User: The target is a Roadblock/LC7 domain protein from Rhodobacterales: MSLSERLDELRHVVPSCTLASFGDISTGLALRTSASDLYKQEYLDEVLRQASANFELSDLMSDDNDLVILAMPDEIRIFVRSLADNPDVVCCICDEASDVSLATRSARNILSDLAGAM
The starting design is a 69-residue minibinder: SVRKAVLAFLSRYLEQNGGTLSKNELILFFGYKDKEDRKEAARVLLEFYEENGVLPDELREYLEKIIAA
Where does it sit?

Model: All structures and outcomes here are model predictions, so experiments might show something different. Binder residues 26 to 29 form a strand alongside the target's strand, with backbone hydrogen bonds in this region reaching target L67, I69 and A71. On one side, F9 and Y13 of the binder's first helix cover a hydrophobic patch around target I69 and V100. On the other, its third helix meets target L57, L60 and M61. This design is our baseline until a variant scores above it.

User: What does F29->I with L59->W do?

Model: Binder F29, in the strand, rests on target A71, and binder L59, in the third helix, touches target M61. The variant scores far below the baseline. It has no reliable modelled placement, so contacts cannot tell us which mutation is responsible.

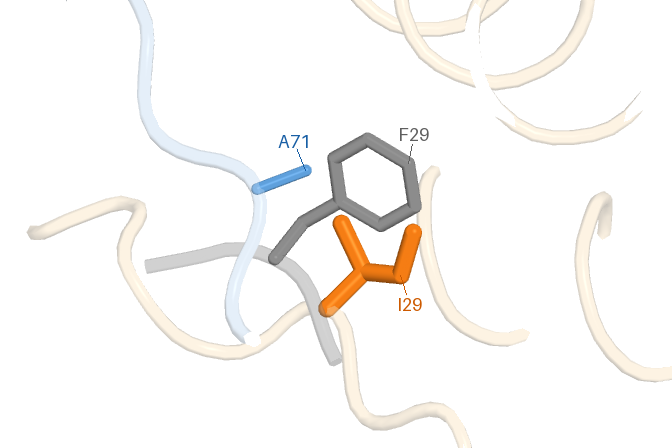
Binder F29->I near target A71, with the old side chain gray, the new one orange and target residues blue. Here and below, any dashes link polar atoms that lie close in one sampled model; the description keeps to bonds found in a majority of the models.

User: And E25->I with F29->Y?

Model: Binder E25, in the loop before the strand, lies against target L67, while F29 meets target A71. Predicted binding is reduced. I25 only grazes target N65 and L67, Y29 contacts target L70 instead, and binder N24 loses its backbone hydrogen bond to target L67. The pairing may be fraying, through either mutation.

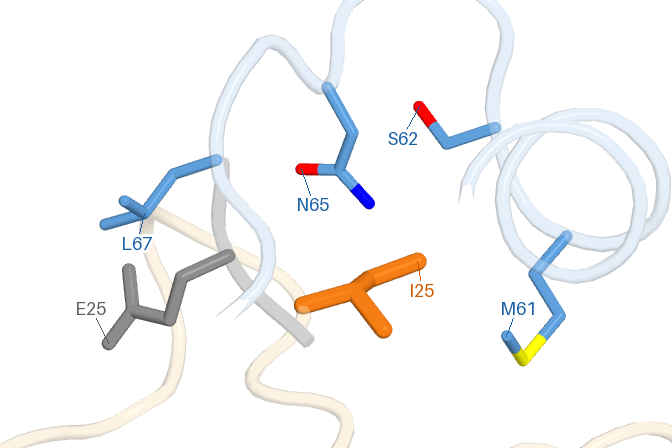
Binder E25->I with target M61, S62, N65 and L67.

User: How about N17->S, L28->W and F30->H?

Model: Binder N17, in the first helix, brushes target S101. Binder L28 and F30 both touch target L70 and make backbone bonds to the target strand. This variant underperforms badly in silico, with no dependable pose. Tryptophan might crowd the paired strands, but its effect is not isolated.

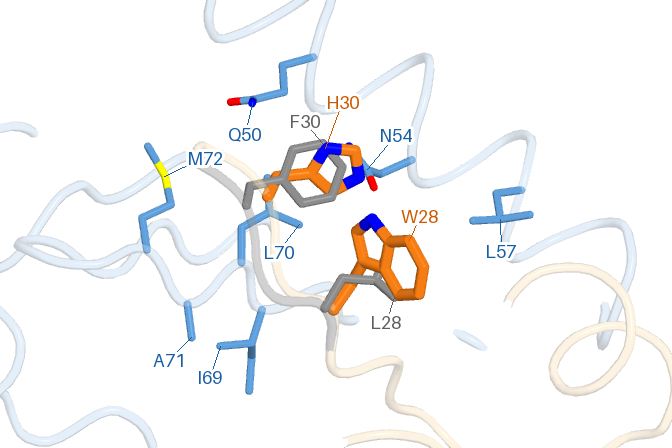
Binder L28->W and F30->H near target N54, L57, L70 and A71.

User: What happens with Y13->F, L28->V and F29->R?

Model: Binder Y13 covers target I69 and V100, while L28 and F29 lie on target L70 and A71 respectively. Predicted binding is greatly reduced, and the binder's position is uncertain. Shortening one strand side chain and charging the next could plausibly weaken hydrophobic packing.

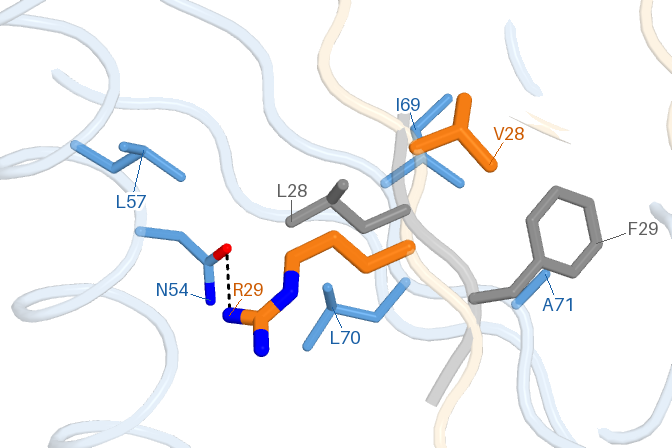
Binder F29->R and L28->V near target I69, L70 and A71.

User: What about R12->Q with L28->Y?

Model: Binder R12, in the first helix, hydrogen-bonds to the backbone of target E96 and touches A97. Binder L28 pairs with target I69 and A71. The result is far below the baseline, without a trustworthy complex. A large ring may fit poorly at 28, though losing the arginine could also matter.

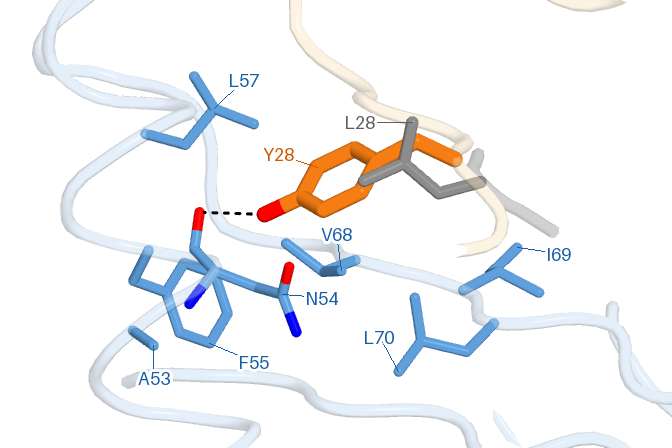
Binder L28->Y among target N54, L57, V68 and L70.

User: And L28->Y with L59->T?

Model: These binder leucines contact target L70 and M61 respectively. The pair underperforms heavily in silico, again with no clear placement. Every variant replacing L28 has fared poorly, which suggests that leucine suits the spot, although other mutations always came along.

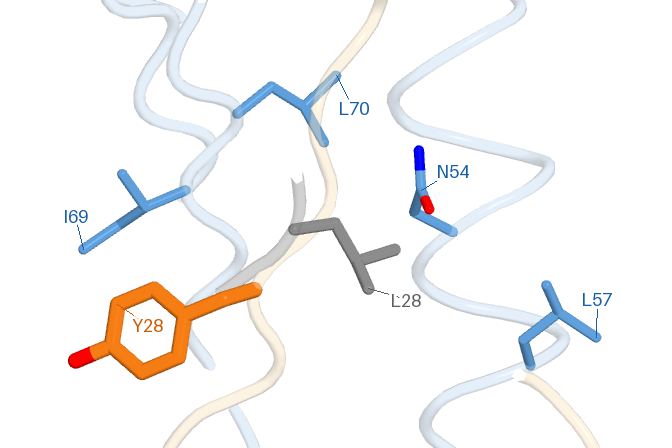
Binder L28->Y beside target N54, L57, I69 and L70.

User: What does F30->Q do alone?

Model: Binder F30, just past the strand, touches target L70 and makes a backbone bond to A71. The variant outperforms the baseline in silico, so Q30 is carried forward. Glutamine keeps both interactions and adds a hydrogen bond to target Q50. This edge of the site probably suits an amide, which can engage polar neighbors as a phenyl ring cannot.

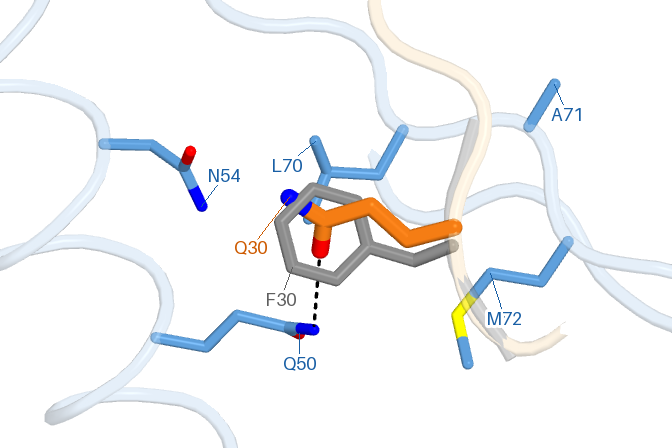
Binder F30->Q with target Q50, N54, L70 and A71.

User: From there, what about Q30->E, N52->Q and E58->K?

Model: Binder Q30 has that bond to target Q50. Binder N52, in the second helix, has no lasting target contact, and binder E58, in the third, touches target L60 and M61. Predicted binding is improved, and all three mutations join the baseline. E30 keeps target L70 and A71 but loses the Q50 bond, Q52 still makes no steady contact, and K58 touches only target L60. These contacts do not explain the gain.

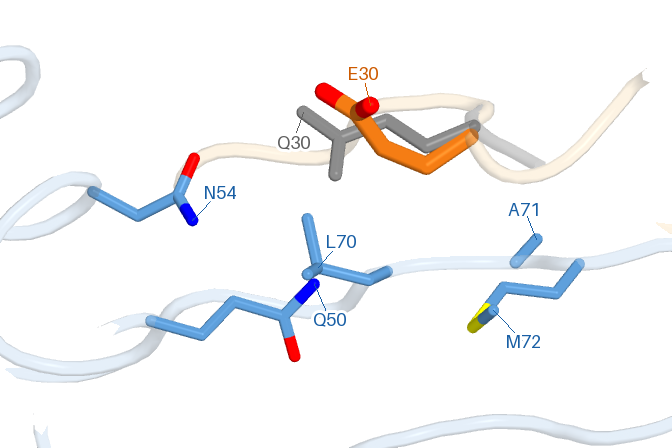
Binder Q30->E with target Q50, N54, L70 and A71.

User: How does L26->I fare?

Model: Binder L26, in the strand, nestles among target L57, S58, M61 and V68. The variant scores far below the baseline. Isoleucine retains the backbone bonds but loses target L57 and V68. The two side chains are the same size, so shape is the likely cause: branching nearer the backbone seems to fill this pocket less well.

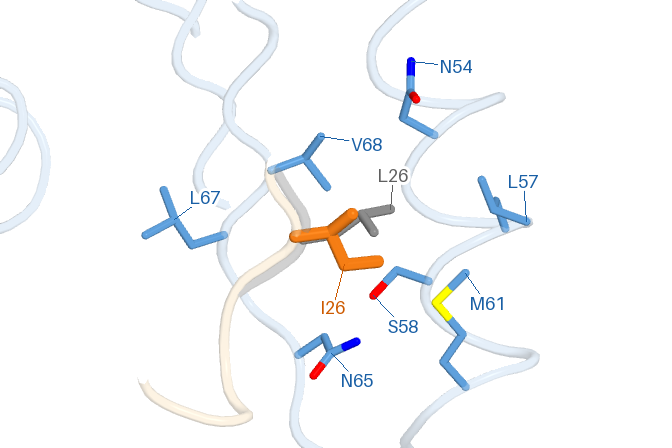
Binder L26->I among target L57, S58, M61 and V68.

User: What about E25->Y with E30->Q?

Model: Binder E25 and E30 flank the strand, touching target L67 and L70 respectively. Predicted binding is sharply reduced. Y25 still meets target L67, and Q30 hydrogen-bonds to target Q50 and N54. However, binder N24 loses its backbone bonds to target D66 and L67, and binder F9 leaves target I69. Those losses may outweigh the new bonds.

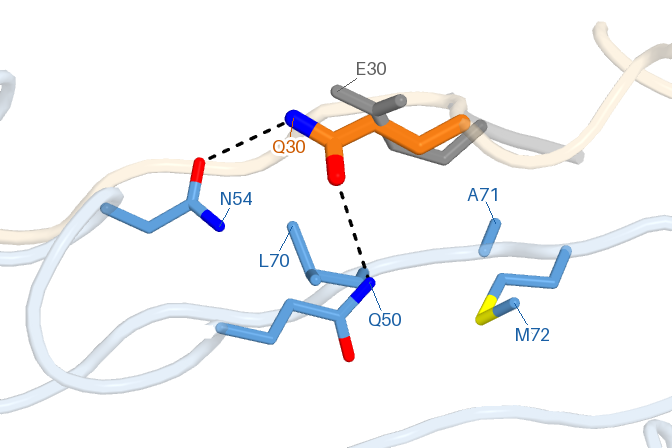
Binder E30->Q near target Q50, N54 and L70.

User: And Y13->L, L21->K and L59->R?

Model: Binder Y13 lies on target I69 and V100, loop residue L21 has no stable target contact, and L59 meets target M61. The combination underperforms by a wide margin in silico. L13 keeps the same partners, R59 forms a salt bridge with target D63, and binder L28 and Y32 gain contacts. Yet binder F9, N24 and L26 lose their links to target I69, D66 and L57 respectively, suggesting an unfavorable shift across the interface.

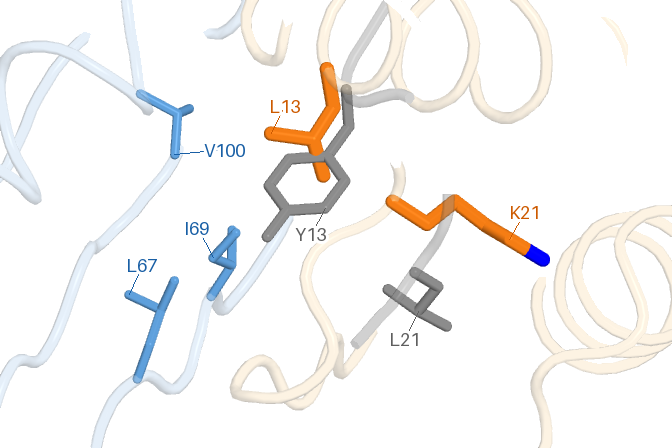
Binder Y13->L and L21->K with target L67, I69 and V100.

User: What does E25->Y do by itself?

Model: Binder E25 rests against target L67. With this mutation alone, predicted binding is greatly reduced. Tyrosine keeps that contact and adds a backbone hydrogen bond to target N65, and binder N17 gains a bond to target S101. But binder N24 again loses its bonds to target D66 and L67. The ring probably displaces the loop without enough in return.

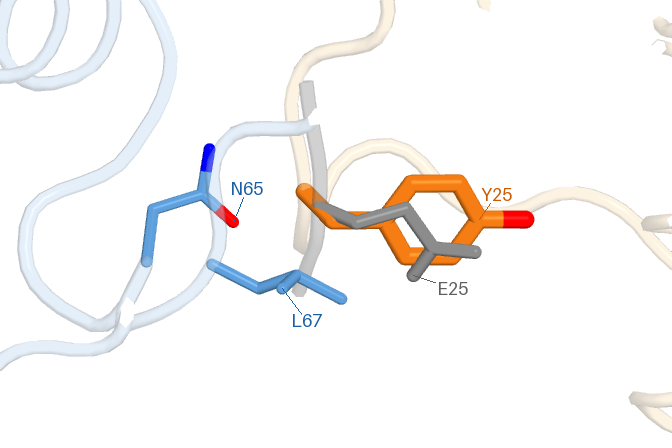
Binder E25->Y beside target N65 and L67.

User: And E30->Q by itself?

Model: Binder E30 touches target L70 and pairs with A71. Predicted binding is essentially unchanged, so E30 stays. Glutamine preserves both interactions and adds a hydrogen bond to target N54, to no clear benefit. This suggests that the earlier three-mutation gain came from E58->K, N52->Q or both, and that E25->Y drove the loss when paired with E30->Q.

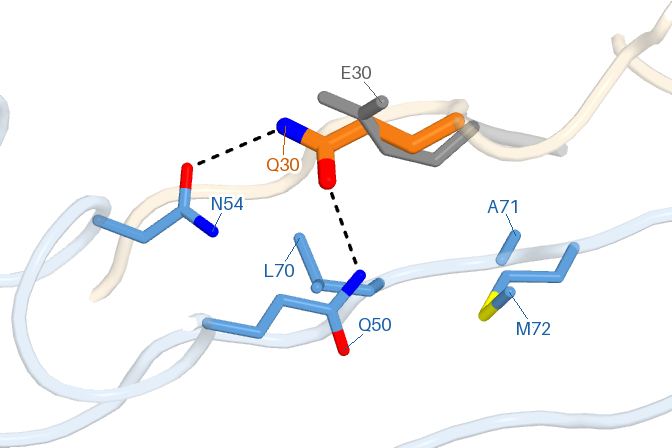
Binder E30->Q with target Q50, N54, L70 and A71.

User: What happens with Y13->L and E25->Y?

Model: Binder Y13 covers target I69 and V100, and E25 touches target L67. The variant scores well below the baseline and yields no reliable pose. E25->Y alone could account for such a large drop, so the effect of leucine at 13 remains unclear.

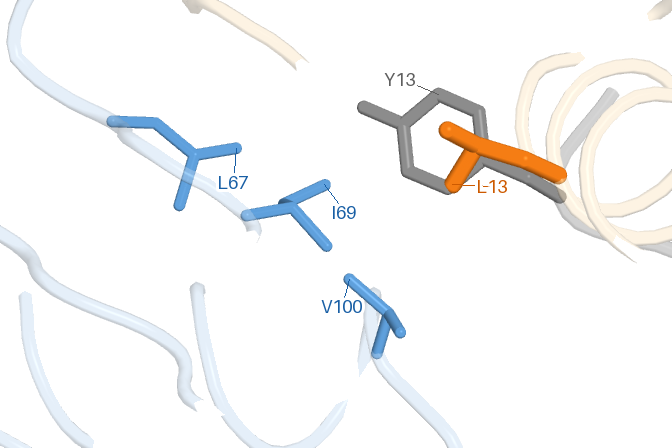
Binder Y13->L near target L67, I69 and V100.

User: How does L59->R fare alone?

Model: Binder L59 leans on target M61. The variant scores about level with the baseline, and leucine is retained. Arginine only skims target M61 and N65, with no salt bridge. Binder L28 trades target L70 for N54, L57 and V68, while binder L26 loses target V68 and E30 loses target L70. These changes may cancel out. The earlier loss involving L59->R therefore probably owes more to Y13->L, L21->K or the combination.

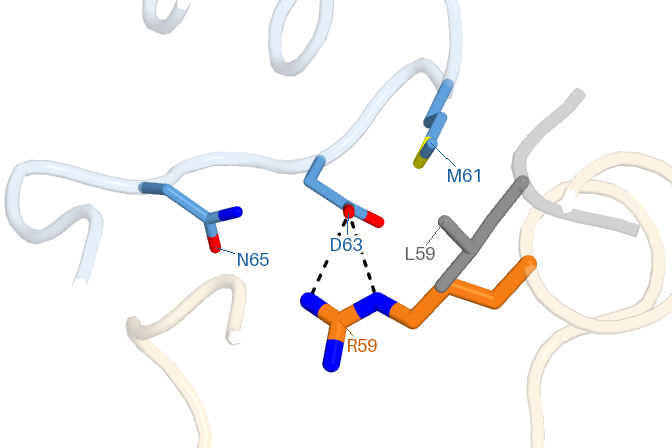
Binder L59->R near target M61, D63 and N65.

User: What about R12->M with N24->W?

Model: In the current baseline, binder R12 only brushes target E96 and A97, while N24 makes backbone bonds to target D66 and L67. The variant strongly outperforms the baseline in silico, and both mutations are kept. W24 gives up those bonds and lies across target S58, M61, S62 and N65, while binder L26 loses target M61. M12 settles against target A97 and S98. Nearby, binder F9 gains target A97, and binder Q16 adds hydrogen bonds to the backbone of target A97 and S101.

The broad tryptophan ring may more than repay the lost bonds, and methionine may help seat the first helix. Neither mutation appears alone, so the credit cannot be divided.

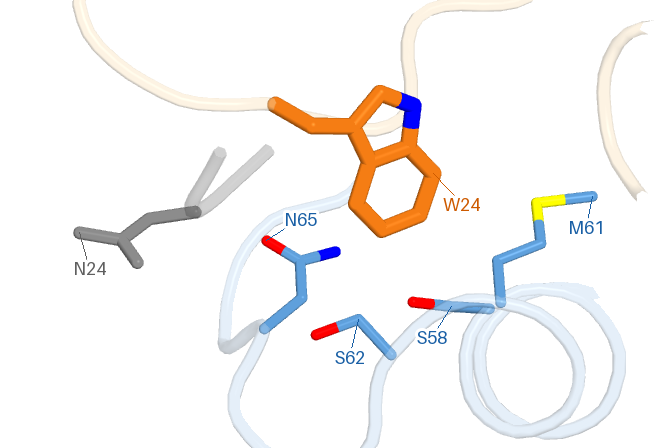
Binder N24->W with target S58, M61, S62 and N65, the old binder overlaid on the new pose.

User: Which design is best overall?

Model: That variant, which scores far above the start and has a confidently predicted interface. Relative to the start, it carries R12->M, N24->W, F30->E, N52->Q and E58->K.
Its sequence is: SVRKAVLAFLSMYLEQNGGTLSKWELILFEGYKDKEDRKEAARVLLEFYEEQGVLPDKLREYLEKIIAA

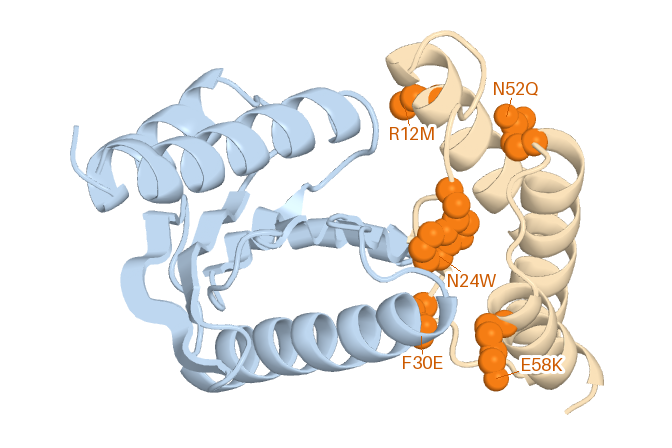
The whole final complex, with the target pale blue, the binder pale orange and side chains that differ from the start as orange spheres.

User: What does this target want from a binder?

Model: The predictions favor a strand paired with the backbone of target I69 and A71, with hydrophobic packing on both sides. Binder position 26 prefers leucine to isoleucine. L28, F29 and Y13 look worth keeping, though that evidence comes from combined mutations. Binder F9 adds aromatic packing and Q16 bonds to the target backbone around S98, but neither is varied.

At the edges, the predictions favor glutamine or glutamate at binder position 30, and tryptophan at 24 together with methionine at 12. Binder K58 and Q52 belong to a favorable combination, and position 59 accepts leucine or arginine. The changes to avoid are isoleucine at 26, tyrosine at 25 and, less certainly, large aromatic rings at 28.